# Swapping side chains on a minibinder against a plant glutaredoxin domain

The surface in question belongs to a glutaredoxin domain-containing protein from flowering plants (Mesangiospermae). It spans one face of a helix, the neighbouring strands and several loops, and it mixes hydrophobic side chains with a few charged ones. The binder was a helical miniprotein of 80 residues.

Target sequence: MEKVMRLASQRAVTVFSFSSCCMCYSVKSLFSELGVDAAIHELDEDPSGAEMERALVWLLGRKPPVPAIFIGGRLF

Starting binder: SSDSDDEINKMFKILKRQDLDLMRYLIRILEKARKEGDDDDAEEIDKILRGLRKQLRQYEKAKNFEEFLKVRAQNKKQFS

Folding the sequences together gives this model.
């Protein structure tokens, strides 16, 4: 929980993602097209990824919890 | 050939709808964040909104797959 909130608060736009997720790829591609410097965190590449995934499930109330988009440190 | 044109037109409709739906979703959540947030990120959010709205208008105007691909290619940025 702490790591998710810390990472999300560091940038205006933060996306938590799985590298194999098609919808996550679509979000990342669109932000890249727009020149948006969003912070991208791939949960399947992070040692804390399982803990962060559980936290995002709790916050969103859904599975899978990705893409999880934080804007201004707030989850959407 | 007309068979190839039908397949291309079908793909165009699918891809256009997917991109429009995603752009509309992102605009909706950014507008909500802008209304409910403080001023710390307002300028960055407004910049993103302006870009998304412009992109949405361009994609809505694309009448065929060729125009759609041109809009995508012109806006694409590559990260290394």
């Amino acid at each position: 929980m702490e790591k998710v909130m810390r990472l999300a608060s560091q940038r205006a736009v933060t996306v938590f993602s799985f590298s194999s997720c098609c919808m996550c790829y679509s979000v990342k591609s669109l932000f890249s097209e727009l020149g948006v410097d969003a912070a991208i965190h791939e949960l399947d590449e992070d040692p804390s990824g399982a803990e962060m995934e559980r936290a995002l499930v709790w916050l969103l109330g859904r599975k899978p919890p990705v893409p999880a988009i934080f804007i201004g440190g707030r989850l959407f | 050939s007309s068979d190839s044109d039908d397949e291309i037109n079908k793909m165009f409709k699918i891809l256009k709808r997917q991109d429009l739906d995603l752009m509309r979703y992102l605009i909706r959540i950014l507008e909500k964040a802008r209304k409910e947030g403080d001023d710390d990120d307002a300028e960055e959010i407004d910049k993103i909104l302006r870009g998304l709205r412009k992109q949405l208008r361009q994609y809505e105007k694309a009448k065929n797959f060729e125009e759609f691909l041109k809009v995508r290619a012109q806006n694409k940025k590559q990260f290394s």

All structures and binding effects here were inferred by computation, not observed in an experiment. Each variant was built on the baseline, meaning the best design so far, and compared with it. The starting binder had no reliable modelled pose on the target.

## 1. D19M, L30F, K32R

D19M, L30F and K32R together were a predicted loss for binding. All three swaps lay in the binder's first helix. Neither design settled into a dependable pose, so contacts could not explain the difference, and the starting binder remained the baseline.

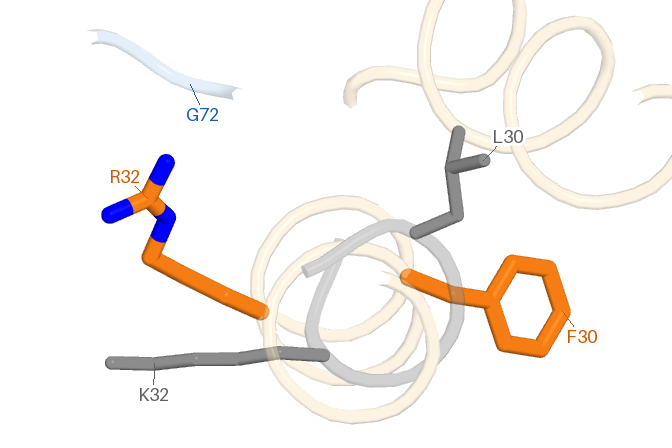
K32R and L30F near target Gly72, with the old binder overlaid on the new pose, old side chains in gray, new ones in orange and target residues in blue. These views use one predicted model apiece and draw its polar contacts as dashes; the text follows the consensus of the predictions, so the two can differ.

## 2. L30F

Following L30F alone, the binder was predicted to bind more strongly. A well-defined pose appeared, with binder Phe30 against target Val13, Phe31 and Ile71. The broader aromatic ring probably filled this hydrophobic patch better than leucine could. This became the baseline.

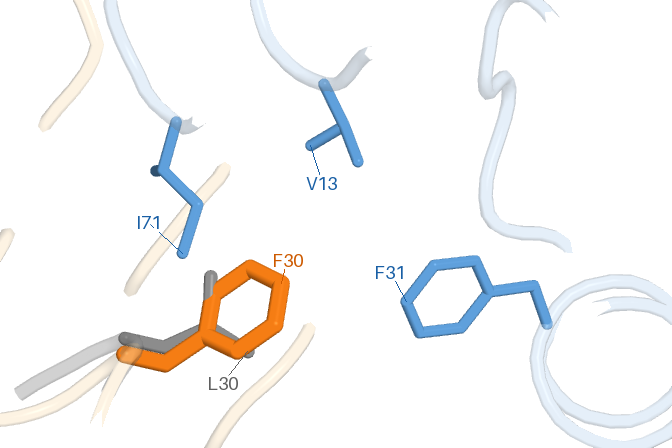
L30F with target Val13, Phe31 and Ile71.

## 3. L22Q, F30Y, I48L

The computed effect of L22Q, F30Y and I48L was a large reduction in binding. The pose became unreliable again. In the baseline, binder Leu22 had rested on target Ser26, Val27 and Leu30, while binder Ile48 in helix 2 met target Val36. Polar glutamine on a largely greasy patch was a plausible culprit, but the swaps were not separated. None was kept.

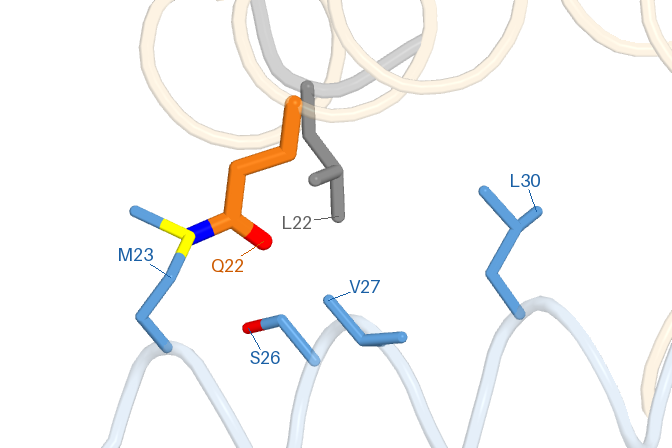
L22Q overlaid on the earlier pose, with target Met23, Ser26, Val27 and Leu30.

## 4. D19M, G37L

After D19M and G37L, predicted binding improved. Binder Asp19 had made no lasting contact, whereas Met19 reached target Leu30. In the loop after helix 1, Gly37 had only grazed target Arg74, and Leu37 now lay against target Ile71 and Phe76.

Binder Glu36 also gained packing on Phe76 but lost a backbone hydrogen bond to Arg74. Either swap could have helped by covering hydrophobic surface, and both entered the baseline.

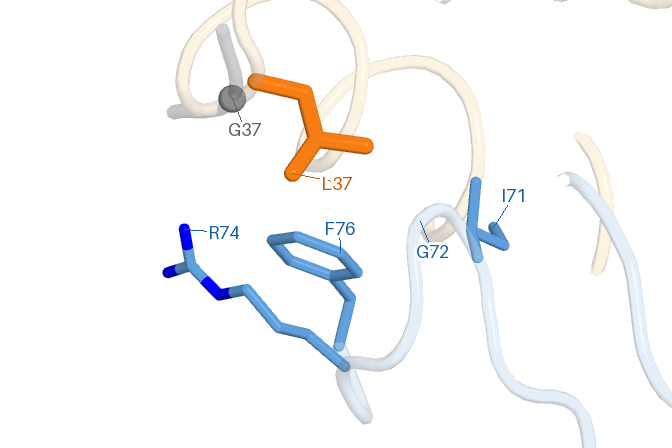
G37L with target Ile71, Gly72, Arg74 and Phe76.

## 5. L22R, Y25T, L37Q

L22R, Y25T and L37Q made modelled binding weaker. Binder Leu22 had touched target Met23, Ser26, Val27 and Leu30, but arginine only brushed Leu30. Binder Gln37 gave up target Ile71 and Phe76, and Thr25 lost tyrosine's faint contact with target Ile69.

The pose shifted, and a new salt bridge from binder Glu44 to target Arg11 apparently could not repay the lost packing. The baseline stayed.

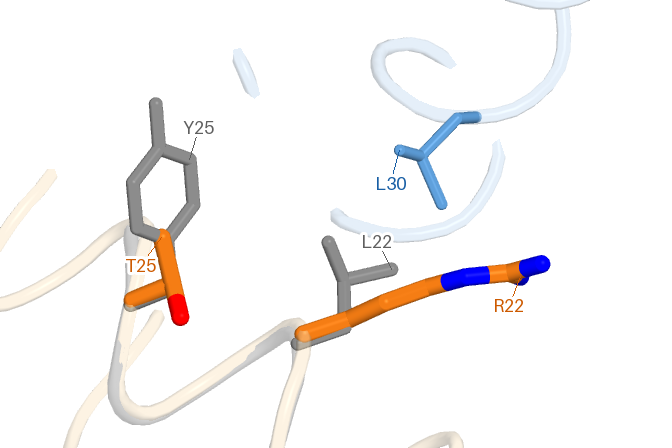
L22R and Y25T near target Leu30, with the old binder overlaid on the new pose.

## 6. L26G, D41G

L26G with D41G was a loss for predicted binding. Binder Leu26 had leaned on target Phe31, while glycine hardly reached target Leu34. Binder Gly41 lost aspartate's slight contacts with target Ala12 and Gly72, and the pose moved. Glycine offers no side chain and tends to loosen helices, either of which may have mattered. Both swaps were dropped.

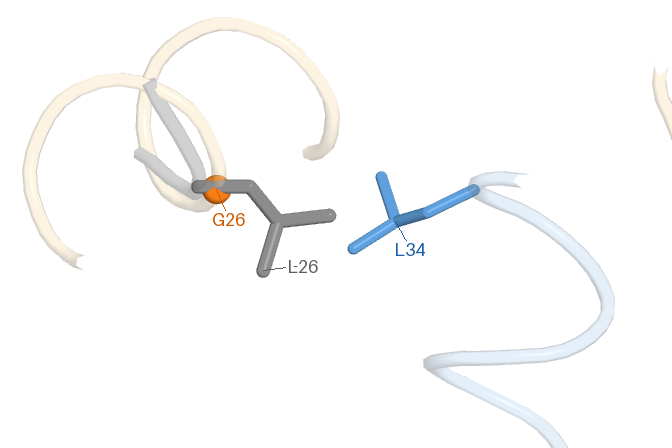
L26G near target Leu34, with the old binder overlaid on the new pose.

## 7. Y25F

Following Y25F, the binder was expected to bind more weakly. Removing the hydroxyl ended a marginal contact with target Ile69, and binder Glu36 slipped off target Phe76, although binder Tyr59 gained a hydrogen bond to target Glu33. These small changes did not clearly explain the result. Tyr25 stayed.

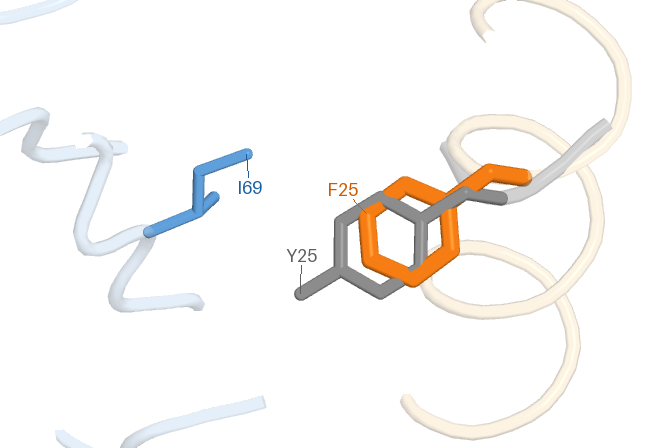
Y25F with target Ile69.

## 8. M19Q, L52F

The effect of M19Q and L52F was a reduction in computed binding. Binder Gln19 only skimmed target Leu30, where methionine had packed. In helix 2, Phe52 extended leucine's contact with target Leu34 to Phe31 and Val36, yet binder Leu22 lost target Val27. The larger ring may have nudged helix 1 away, or the polar swap may have been responsible. Neither was kept.

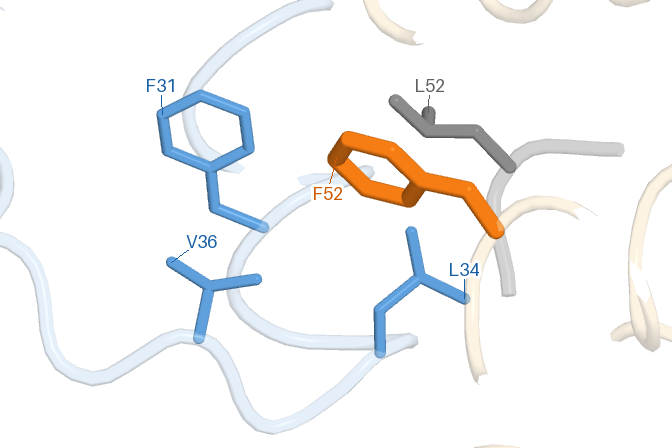
L52F with target Phe31, Leu34 and Val36.

## 9. D41Y

Predicted binding improved after D41Y. In helix 2, binder Asp41 had scarcely reached target Ala12 and Gly72, whereas tyrosine packed against both. Such small residues leave room for a larger neighbour, and they probably suited an uncharged side chain better than a carboxylate. Tyr41 joined the baseline.

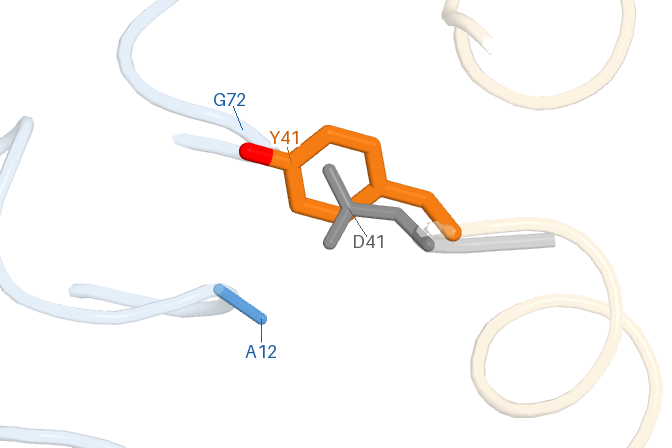
D41Y with target Ala12 and Gly72.

## 10. L26Q, F30M, A33G

L26Q, F30M and A33G made predicted binding far weaker. No trustworthy pose remained. Binder Leu26 and Phe30 had shared target Phe31, and binder Ala33 had sat against target Ile71 and Phe76. The swaps added polarity, removed a ring and put glycine in a helix, all along one hydrophobic face. The blame could not be divided, and the baseline held.

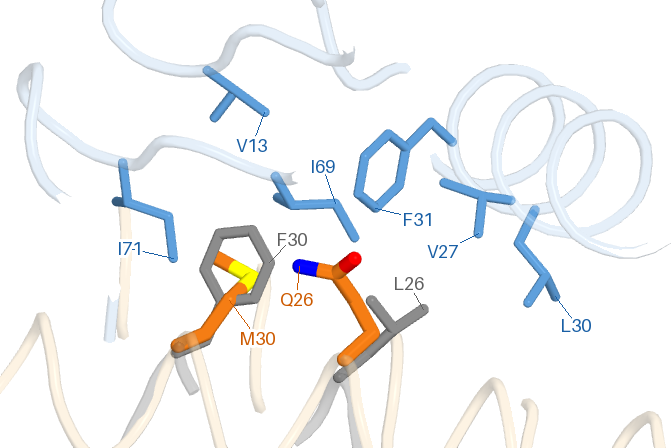
F30M and L26Q overlaid on the earlier pose, with target Val13, Val27, Leu30, Phe31, Ile69 and Ile71.

## 11. K32R, R72T

K32R with R72T was about binding-neutral in the predictions. Binder Arg32 kept lysine's packing on target Phe76 and added a hydrogen bond to its backbone. In helix 3, Thr72 lost arginine's salt bridge to target Glu33, while binder Gln55 and Tyr59 gained hydrogen bonds to that glutamate. Gains and losses may have cancelled, and the baseline was unchanged.

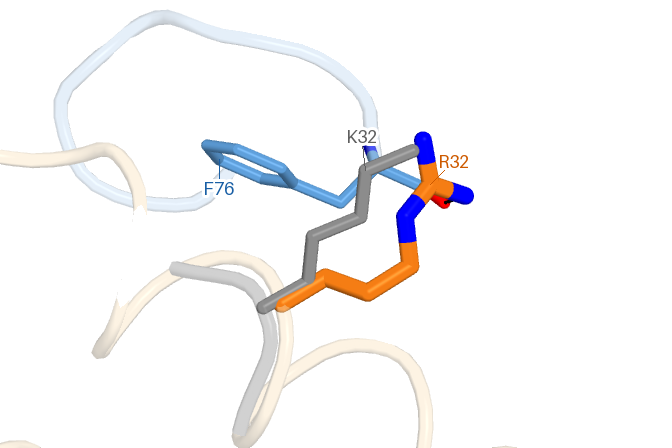
K32R with target Phe76.

## 12. M23F, Y41M, F79Y

Following M23F, Y41M and F79Y, the binder was predicted to bind about as strongly as before. Binder Phe23 still met target Leu30, and Met41 still covered target Ala12 and Gly72, suggesting that position 41 did not strictly need a ring. In helix 3, Phe79 had touched target Glu33, Leu34 and Gly35, while Tyr79 touched Ser32 and Glu33. The swaps were not adopted.

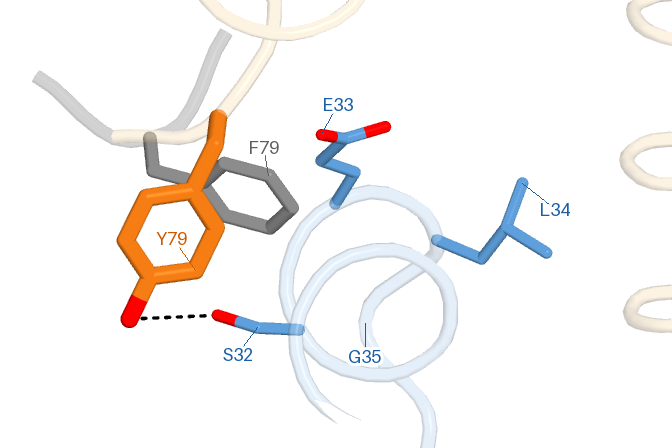
F79Y with target Ser32, Glu33, Leu34 and Gly35.

## 13. E44A, L52A, F79Y

The modelled effect of E44A, L52A and F79Y was a reduction in binding. Binder Ala44 lost glutamate's light touch on target Ala12, Ala52 still met target Leu34 with less side chain, and Tyr79 made no persistent contact. Binder Ile29 and Ile45 also came off target Ile71. Thinner hydrophobic packing was a possible cause, and the baseline stood.

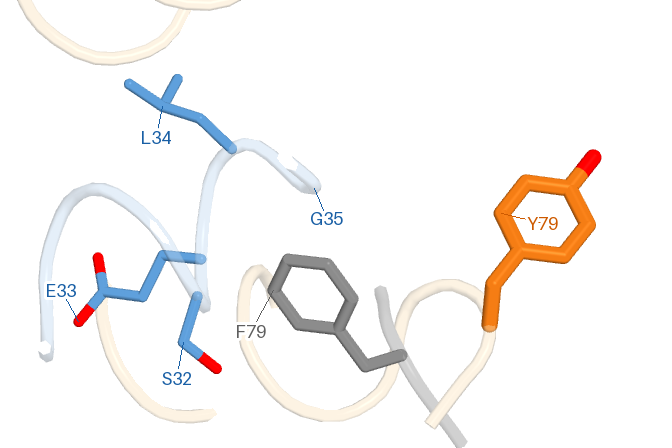
F79Y with target Ser32, Glu33, Leu34 and Gly35.

## 14. F30Y, E36F, I48F

After F30Y, E36F and I48F, computed binding improved. Binder Ile48 had reached only target Val36, but Phe48 also covered Phe31 and Leu34. Binder Tyr30 kept target Phe31 and Ile71 while losing Val13. Binder Phe36 stayed on target Phe76 but gave up the salt bridge to Arg74.

The wider reach of Phe48 was the most obvious explanation, though it was never tested alone. The result also showed that F30Y, part of variant 3, could be accommodated. All three swaps went forward.

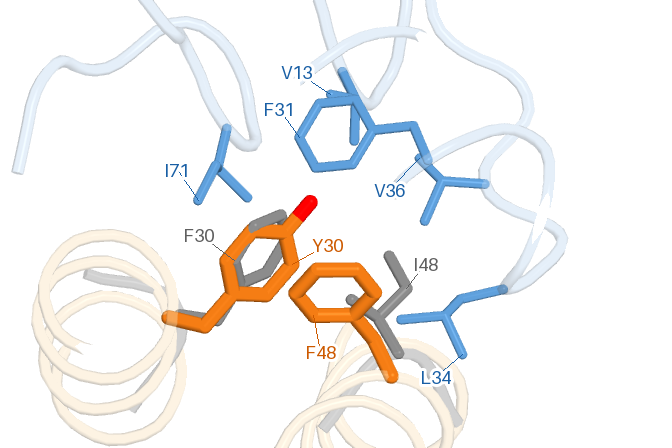
F30Y and I48F with target Val13, Phe31, Leu34, Val36 and Ile71.

## 15. K76L

K76L made predicted binding weaker. Binder Lys76 in helix 3 had only grazed target Tyr25 and Glu33. Leucine packed on Glu33, and binder Arg72 gained a salt bridge to it, so the contacts alone did not explain the loss. A positive charge probably suited that acidic neighbour better than a hydrocarbon did. Lys76 stayed.

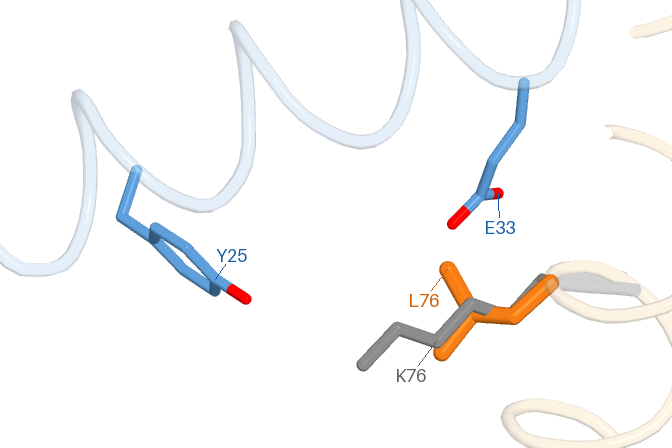
K76L with target Tyr25 and Glu33.

## 16. F36E, K47R, F79A

F36E, K47R and F79A were a predicted gain for binding. Restoring binder Glu36 recovered the salt bridge to target Arg74 while keeping contact with Phe76. Binder position 47 had no stable contact as either lysine or arginine. Binder Ala79 retained target Glu33 and let go of Ser32. The recovered charge pair was a likely contributor, though it was not isolated. This became the baseline.

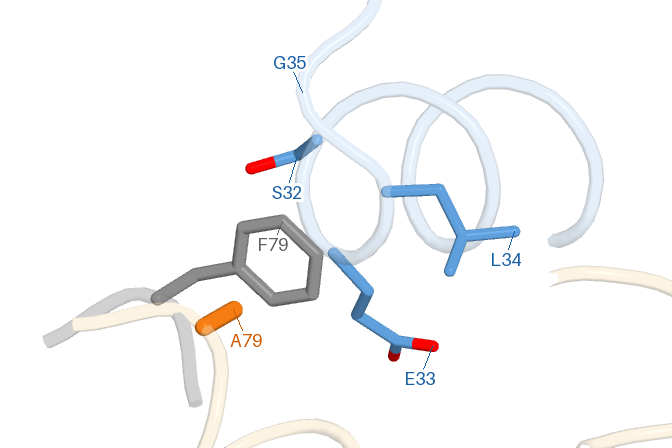
F79A with target Ser32, Glu33, Leu34 and Gly35.

## 17. Q18N, Y25F, K32R

Following Q18N, Y25F and K32R, the binder was expected to bind more weakly. The shorter Asn18 no longer reached target Met23, and binder Phe25 lost tyrosine's faint contacts with target Arg62 and Ile69. Binder Arg32 again hydrogen-bonded to the backbone of target Phe76, but binder Ile29 lost target Ile69 and Ile71. Y25F had already fared worse alone, making it a reasonable suspect. None of the swaps was kept.

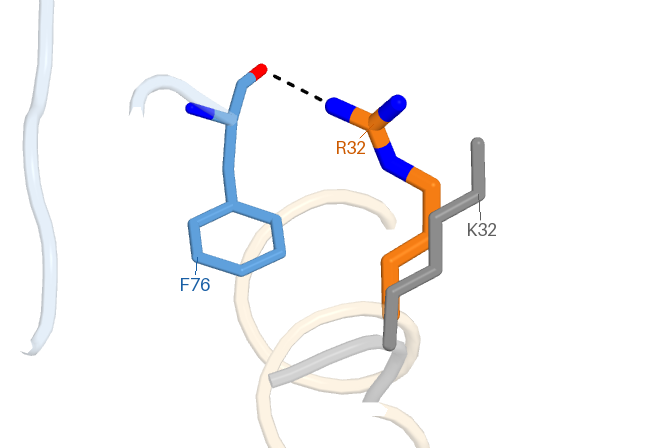
K32R with target Phe76.

## What this target wants from a binder

Variant 16 was the best overall, with a confidently modelled interface and far better predicted binding than the start. Its net swaps were D19M, L30Y, G37L, D41Y, K47R, I48F and F79A.

Final binder: SSDSDDEINKMFKILKRQMLDLMRYLIRIYEKARKELDDDYAEEIDRFLRGLRKQLRQYEKAKNFEEFLKVRAQNKKQAS

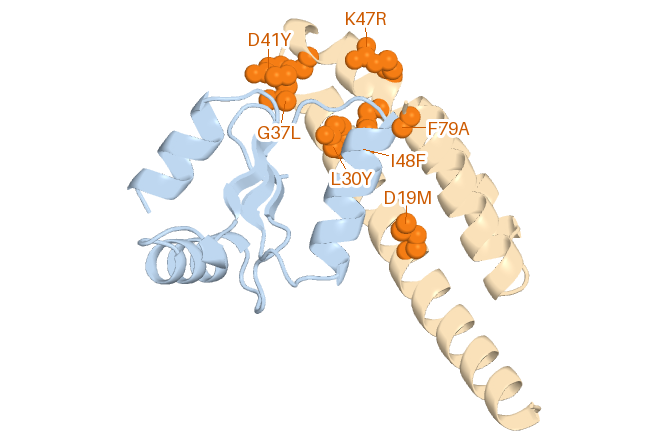
The final complex, with the target in pale blue, the binder in pale orange and side chains that differ from the start as orange spheres.

The predictions favored broad hydrophobic coverage, anchored by an aromatic ring at binder position 30 against target Phe31 and Ile71. Binder Ile29, Ala33 and Leu37 covered target Ile71 and Phe76. Binder Leu22 and Met23 met the target helix around Leu30, while binder Phe48 and Leu52 converged on target Leu34. Binder position 41 favored a sizeable uncharged side chain, tyrosine or apparently methionine, over target Ala12 and Gly72.

Around that core, the best model paired complementary polar groups: binder Glu36 with target Arg74, and binder Lys76 and Gln55 with target Glu33.

The predictions argued against removing the hydroxyl of binder Tyr25 or replacing binder Lys76 with leucine, each of which lost on its own. On evidence from combined swaps only, they also disfavored polar residues at binder positions 19, 22, 26 and 37, and glycine in the contacting helices.